The target is a DUF7726 domain-containing protein from Pleosporineae.

Target sequence: MLGIKTIPAAKKVATATGKDVVPKVDDIKLAGEEDDAVEVYDTCDEIRRKINAFLKKPGVTAAAFCRAISASHHKTPKKISSTQLSAFRSKKGPYAGNTSAVFYGSYVYFEKLRIKEGKPKSKKRQEMEKIHGVRGGVVTDHLMETFICFGNERPSMDSFGRLTIHKK

Starting nanobody, numbered sequentially along the chain: QVQLQESGGGLVQAGGSLRLSCKASGITLRGLDLTWYRQAPGKERELVALILGEDQIKTVDSVKGRFTISRDNVQNTVYLEMNNLKPEDTAVYYCNADDLESEKEYWGQGTQVTVSS

Folding the sequences together gives this model.
């Protein structure tokens, strides 16, 4: 496309985002989606990794992505701003940002995309289901702030968000 | 300078109707994400209705069928038509425009809606 950098009008017609560049996933249904209760099986760090990789694809914009993950909220409408996306992306830790609409919306979008593309669950995803499945996935409705330990114990957390309490 | 100016609020009896307007100056609303929020005393600000870009309209369940968001690109104005108003709709209503491309978000100062029983 010889005029791609000389025809910025296509950038001003950003309303077409999501037609050709960010795949539509409305044809995929997940259990619980109508109640915004899809079970989440990625950490916040894994979702950040997926977001970063997705935004690197040619033609993908943060605007189109924000609209796609806003649309992934089915019961309570969400408007995900560029500020909210940036705030989520700047955090670090398996549960850092777990109550954000970005986290839940991104998980739903990427899970539908995986299914639409016919991809199998990764080994990491299978392990996450084993670790978190009994509780219905990674917690999304409250913060993970406090751990109660006895004085001869200390907590540690692995990259899957699994808490381990050790004796001194 | 960018300004969003809400108008059309007031006191109305339950079952009544109001139309809120949010006129923009300094930006063009076409293609932006447009949202009406409301905030009752002592409560968090909540989303009421939104237009995502050019075509996706969403409305929260508590006002679905009663409230309608729309945009007039000629008047550069976003509207909230509110019908069958209830006392629980009493709040300050805020207009929001989000230009995701430039990463800038704009807020109006709000307009009071009071629904008496």
């Amino acid at each position: 496309m010889l005029g791609i950098k000389t025809i910025p009008a296509a950038k001003k017609v950003a309303t077409a985002t999501g037609k050709d560049v960010v795949p539509k996933v409305d044809d995929i249904k997940l259990a619980g989606e109508e109640d915004d209760a899809v079970e989440v099986y990625d950490t916040c760090d894994e979702i950040r990794r997926k977001i970063n990789a997705f935004l690197k694809k040619p033609g993908v914009t943060a605007a189109a992505f924000c609209r796609a993950i806003s649309a992934s909220h089915h019961k309570t409408p969400k408007k995900i701003s560029s500020t909210q996306l940036s705030a989520f992306r700047s955090k670090k830790g398996p549960y850092a940002g777990n109550t954000s609409a970005v986290f839940y919306g991104s998980y739903v979008y990427f899970e539908k995309l995986r299914i639409k593309e016919g991809k199998p669950k990764s080994k990491k995803r299978q392990e996450m289901e084993k670790i978190h499945g009994v509780r219905g996935g990674v917690v999304t409705d409250h913060l993970m702030e406090t751990f109660i330990c006895f004085g001869n114990e200390r907590p540690s957390m692995d990259s899957f968000g699994r808490l381990t309490i050790h004796k001194k | 300078q960018v300004q969003l100016q809400e108008s059309g609020g007031g006191l109305v009896q339950a079952g009544g109707s109001l139309r809120l307007s949010c006129k923009a100056s300094g930006i063009t609303l076409r293609g932006l994400d447009l949202t009406w929020y409301r905030q009752a005393p002592g409560k968090e600000r909540e989303l009421v209705a939104l237009i995502l870009g050019e075509d996706q309209i969403k409305t929260v369940d508590s006002v679905k069928g009663r409230f309608t968001i729309s945009r007039d690109n000629v008047q550069n104005t976003v509207y909230l038509e509110m019908n069958n108003l209830k006392p629980e709709d009493t709040a300050v209503y805020y207009c929001n425009a989000d230009d995701l491309e430039s990463e800038k978000e704009y807020w109006g100062q709000g307009t009071q809606v009071t629904v008496s029983s």

All structures and outcomes here are computational predictions, untested by experiment.

## Mutant 1: G53F + L100I

The binder's Gly53, in CDR2, grazes target Arg67, while Leu100, in CDR3, packs against target Ala63, Cys66, Arg67, Ser81 and Ser82. The mutant is predicted to bind far worse, with no reliable pose. Either added bulk at 53 or branching near the backbone at 100 could be responsible.

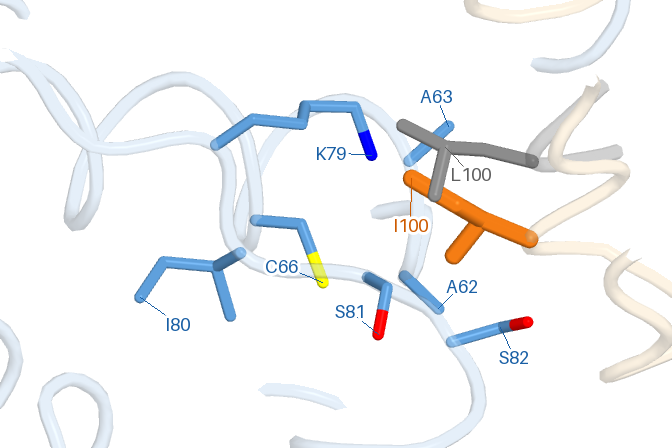
L100I beside target Ala63, Cys66 and Ser82, with the old side chain gray, the new one orange and target residues blue. Here and below, any dashes link polar atoms that lie close in one sampled model; the text follows the consensus of the predictions, so the two can differ.

## Mutant 2: L100F + E103T

Leu100 is again replaced, along with CDR3 Glu103, which rests on target Ser82. This pair is expected to enhance affinity greatly and becomes the parent sequence. Phe100 trades target Arg67 for Ala62, and Thr103 stays on Ser82. Binder Asp98 gains contacts with Ser81 and Ser82, and Leu52 with Lys79, while Gly31 loses its hydrogen bond to Arg67 and Lys58 leaves Pro77. The ring plausibly covers the small helical side chains more fully, although neither substitution is tested alone.

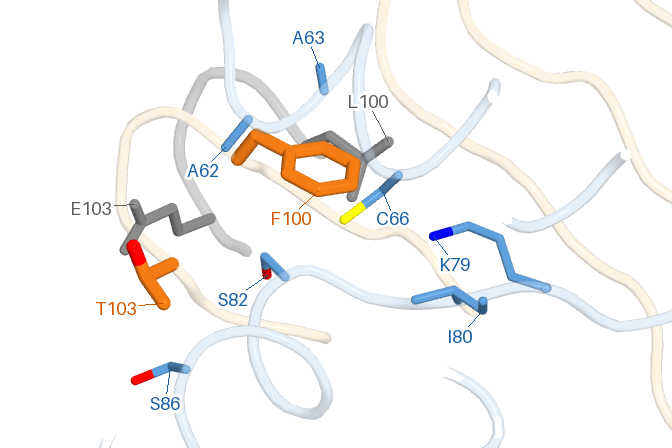
L100F + E103T with target Ala62, Ala63, Cys66 and Ser82.

## Mutant 3: G31Q + D98I

Gly31, in CDR1, now only brushes target Arg67. Asp98, in CDR3, forms a salt bridge with target Lys79, packs on Ser81 and hydrogen-bonds to Ser82, including its backbone. Predicted binding diminishes sharply, and no dependable pose emerges. Isoleucine cannot replace the carboxylate's polar interactions, a likely cause, though Gln31 may contribute.

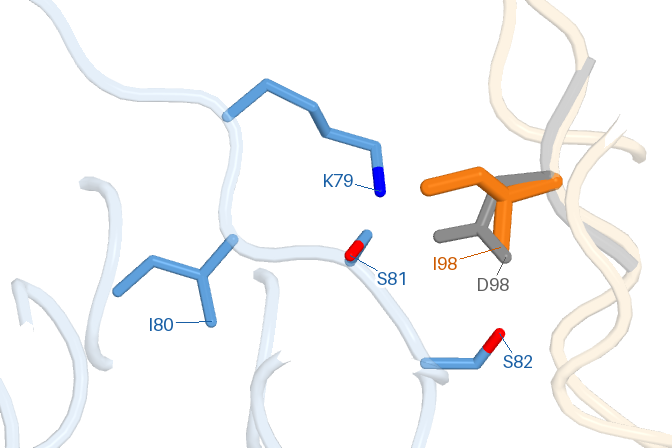
D98I laid onto the parent's pose, near target Lys79, Ser81 and Ser82.

## Mutant 4: L50E + D98H

Leu50, in CDR2, lies at the edge of target Lys79, the salt-bridge partner of Asp98. The substitutions are expected to reduce affinity severely, and the complex cannot be modelled with confidence. Histidine can hydrogen-bond but lacks negative charge, and a new acid at 50 apparently does not compensate.

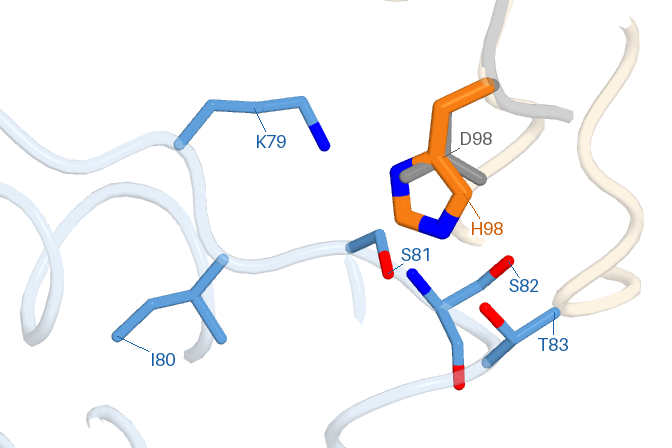
D98H placed on the parent's pose, with target Lys79 through Thr83.

## Mutant 5: D33F + F100Y

Asp33, in CDR1, forms salt bridges with target Arg67 and Lys79, and Phe100 covers Ala62, Ala63, Cys66, Ser81 and Ser82. Much worse binding is predicted, without a credible pose. Removing an acid between two basic residues could suffice, so tyrosine's extra hydroxyl cannot be judged separately.

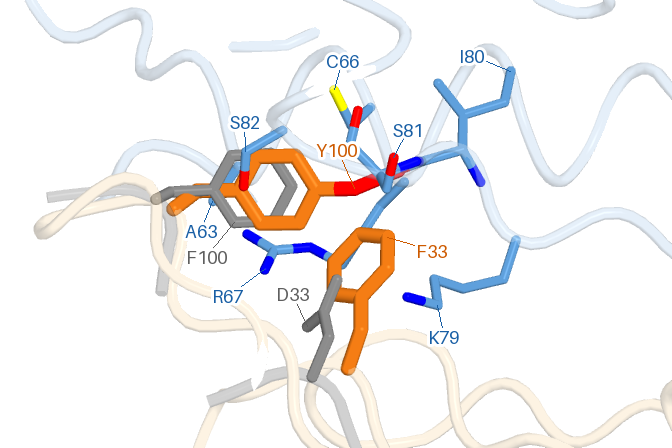
D33F + F100Y with target Ala63, Cys66, Arg67 and Lys79.

## Mutant 6: R30W + D98L

Arg30, in CDR1, has no persistent target contact, whereas Asp98 engages target Lys79, Ser81 and Ser82. The change is predicted to diminish binding drastically, leaving the placement uncertain. Leucine resembles aspartate in shape but is nonpolar, suggesting that shape alone is insufficient at 98, although Trp30 is a possible contributor.

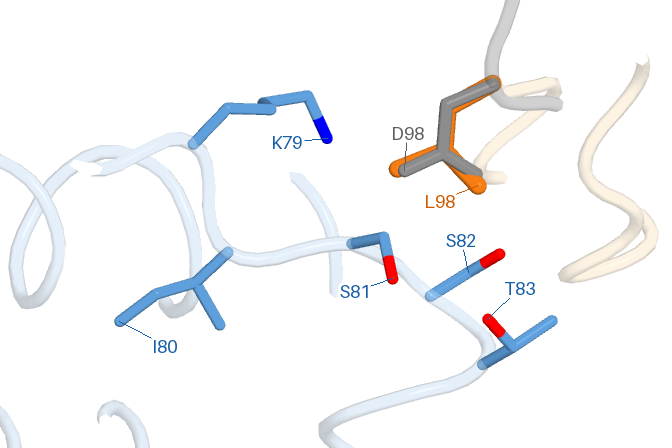
D98L superimposed on the parent's pose, near target Lys79, Ser81 and Ser82.

## Mutant 7: T28S + L52W

Thr28, in CDR1, makes no steady contact, and Leu52, in CDR2, packs against target Arg67 and Lys79. The mutant is predicted to bind better, and both substitutions enter the parent sequence. Trp52 keeps those partners and reaches Ser70, while Ser28 remains uninvolved. Binder Leu50 now packs on Lys79, though Asp33 loses its salt bridge to Arg67. A broad indole suits long, positively charged side chains, making it the likelier source of the gain.

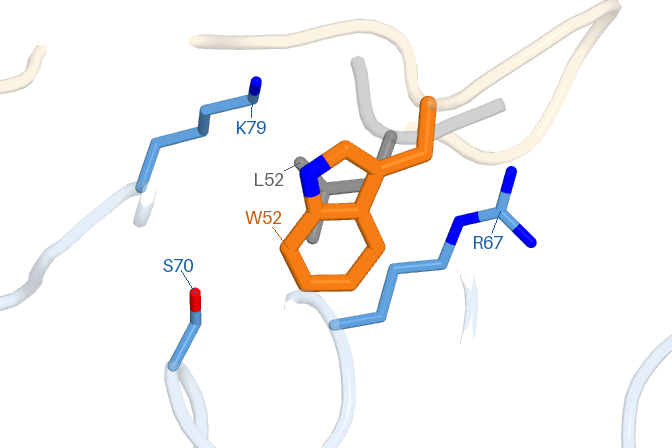
L52W with target Arg67, Ser70 and Lys79.

## Mutant 8: D98F + F100V

Both substitutions fall in CDR3, where Asp98 holds target Lys79 and Ser82 and Phe100 lies over Ala62, Ala63 and Cys66. A large reduction in affinity is expected, and no trustworthy pose is found. The mutant probably suffers from losing the charge at 98, much of the packing surface at 100, or both.

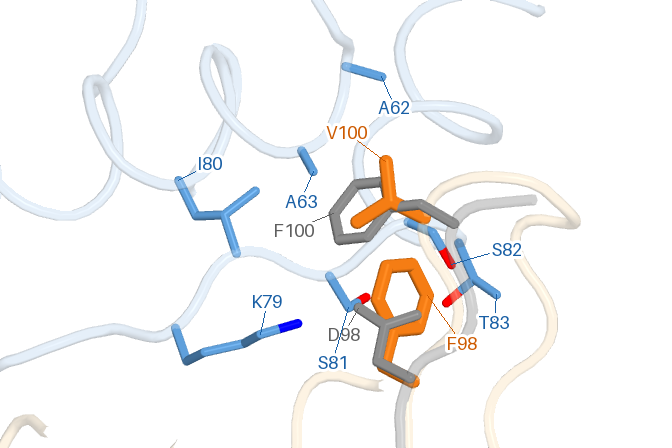
D98F + F100V laid onto the parent's pose, with target Ala62, Ala63, Lys79 and Ser82.

## Mutant 9: K58Q + E105K

Lys58, in CDR2, lightly touches target Lys78, and Glu105, in CDR3, hydrogen-bonds to target Ser81. This combination is predicted to bind much worse and yields no convincing complex. Reversing the charge at 105 presumably removes a hydrogen-bond acceptor and places a cation near a lysine-rich target loop, but Gln58 cannot be excluded.

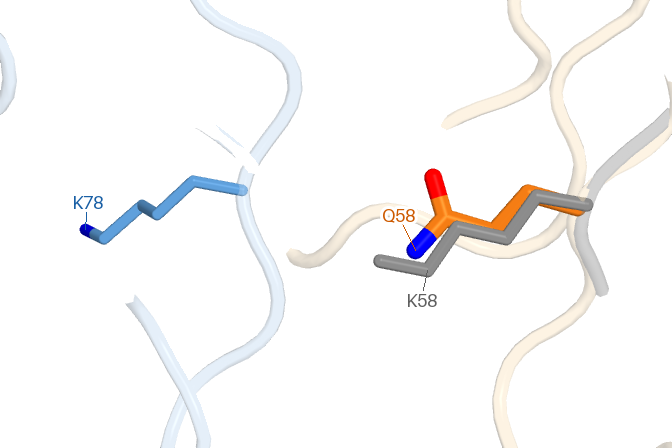
K58Q placed on the parent's pose, beside target Lys78.

## Mutant 10: D33I + F100S

Asp33 packs and pairs with target Lys79, while Phe100 sits on the patch around Ala63 and Cys66. Binding is predicted to diminish greatly. The nanobody adopts a different pose, with Ile33 against target Lys57 and Ser100 hydrogen-bonded to Glu117. Losing an acid and an aromatic ring together likely leaves too little to hold the original site.

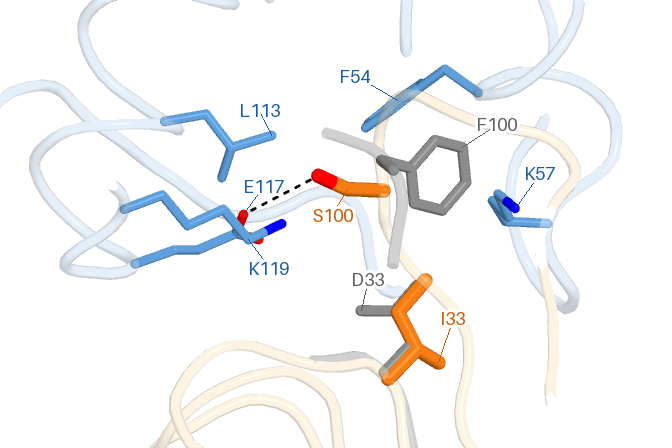
D33I + F100S, with the parent laid onto the new pose, near target Phe54, Lys57 and Glu117.

## Mutant 11: L50V + E54S

In CDR2, Leu50 packs on target Lys79, and Glu54 has no stable partner. The pair is predicted to boost binding and is carried into the parent sequence. Val50 retains Lys79, Ser54 skims Arg67, and binder Thr103 gains contact with Thr83. Smaller side chains may let the surfaces settle together, but these modest changes do not clearly explain the improvement.

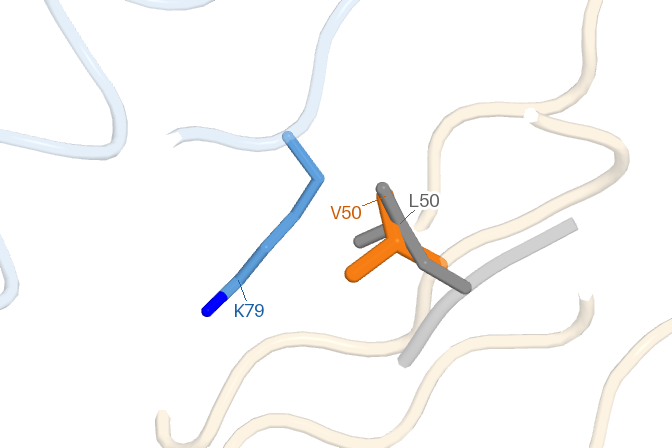
L50V next to target Lys79.

## Mutant 12: S54E + F100L

These substitutions restore the starting residues at Ser54, which skims target Arg67, and Phe100, which contacts Ala62, Ala63, Cys66, Ser81 and Ser82. The reversion is expected to reduce affinity substantially. Glu54 finds no lasting contact, and Leu100 misses Ala62 and Ser81. Binder Thr103 and Glu105 also lose packing on Thr83 and Ser81, respectively. The ring may therefore help seat neighbouring CDR3 residues, though Glu54 could share the cost.

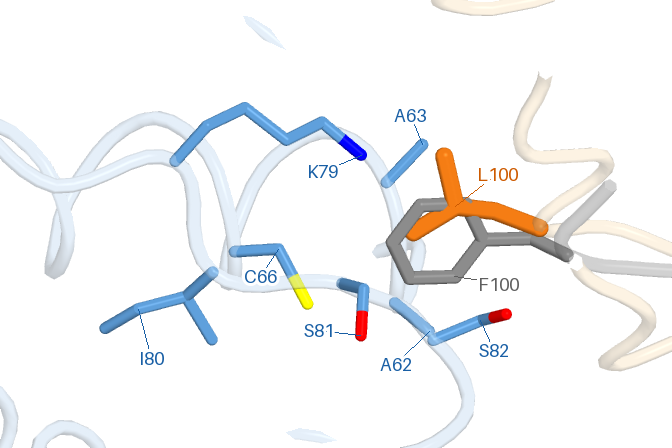
F100L with target Ala62, Ala63, Cys66, Ser81 and Ser82.

## Mutant 13: S54D + T103V

Ser54 is in marginal contact with target Arg67, and Thr103 packs on Ser82 and Thr83. Predicted affinity is essentially unchanged, so the parent sequence stays. Asp54 forms a salt bridge with Arg67, and Val103 preserves threonine's packing. Unless the effects cancel, the hydroxyl at 103 seems dispensable and the new bridge adds little, perhaps because water competes for the charges.

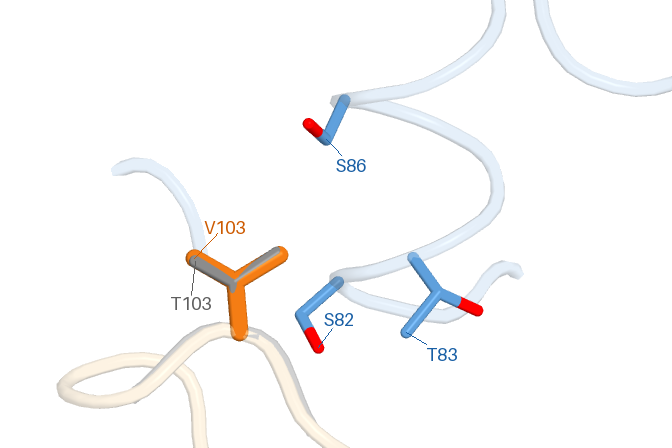
T103V with target Ser82, Thr83 and Ser86.

## Mutant 14: F100R + K104S

Phe100 covers the largely nonpolar target patch at Ala62, Ala63 and Cys66, while CDR3 Lys104 only grazes Ser82 and Thr83. The mutant is predicted to bind far worse, with no well-defined pose. Arginine would bring an unpaired charge onto that patch, near target Arg67, which seems more damaging than shortening the peripheral lysine.

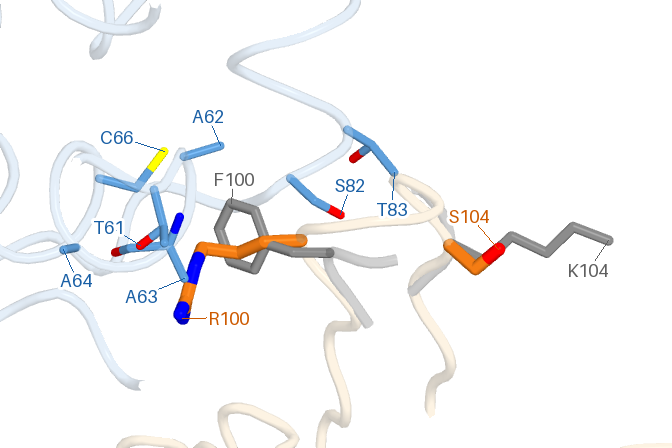
F100R + K104S laid onto the parent's pose, with target Ala62, Ala63, Cys66, Ser82 and Thr83.

## Mutant 15: S54G + F100M

Ser54 sits at the fringe of target Arg67, and Phe100 spans the surface from Ala62 to Ser82. Worse binding is predicted. Gly54 makes no steady contact, and Met100 keeps Ala62, Ala63, Cys66 and Ser82 but loses Ser81. Flexible methionine probably mimics the flat ring only partly, and glycine may also loosen CDR2.

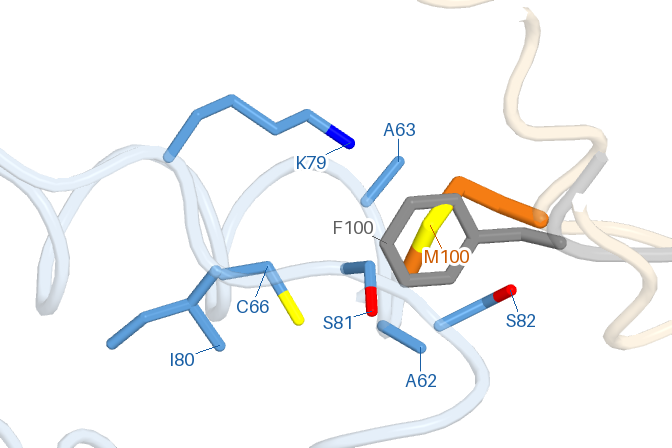
F100M with target Ala62, Ala63, Cys66, Ser81 and Ser82.

## What the predictions favor

The best design is mutant 11, which carries T28S + L50V + L52W + E54S + L100F + E103T. It has a confidently modelled interface and is predicted to bind far better than the starting nanobody.

Final sequence: QVQLQESGGGLVQAGGSLRLSCKASGISLRGLDLTWYRQAPGKERELVAVIWGSDQIKTVDSVKGRFTISRDNVQNTVYLEMNNLKPEDTAVYYCNADDFESTKEYWGQGTQVTVSS

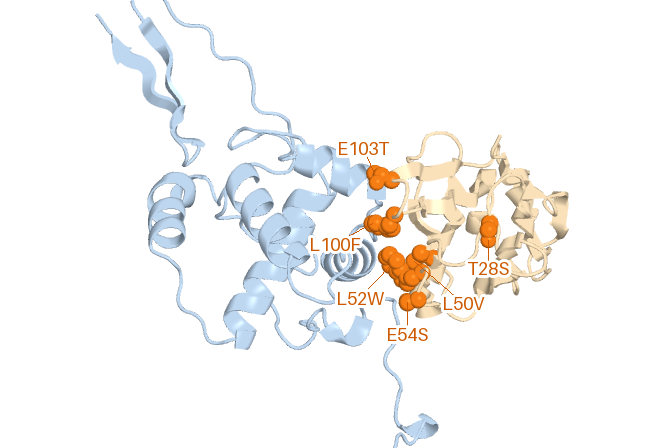
The final complex, with the target pale blue, the binder pale orange and side chains differing from the start as orange spheres.

The predictions favor acids around the target's basic loop. Binder Asp33 and Asp98 pair with Lys79, while Asp98 and Glu105 hydrogen-bond to the adjoining stretch of Ser81, Ser82 and Thr83. The helical patch of Ala62, Ala63 and Cys66 appears best served by phenylalanine at binder position 100.

Around this core, Trp52 and Gln56 pack on target Arg67, Val50 on Lys79, and framework Leu47 and Val60 on Pro77, while binder Lys58 hydrogen-bonds to the backbone of Lys78. A broad aromatic residue appears to suit position 52, a compact hydrophobic one 50, and small side chains such as serine and threonine 54 and 103.

Because substitutions come in pairs, individual roles remain inferences. Even so, the predictions argue against removing the acids at 33, 98 or 105, and against smaller, more flexible or charged replacements for Phe100.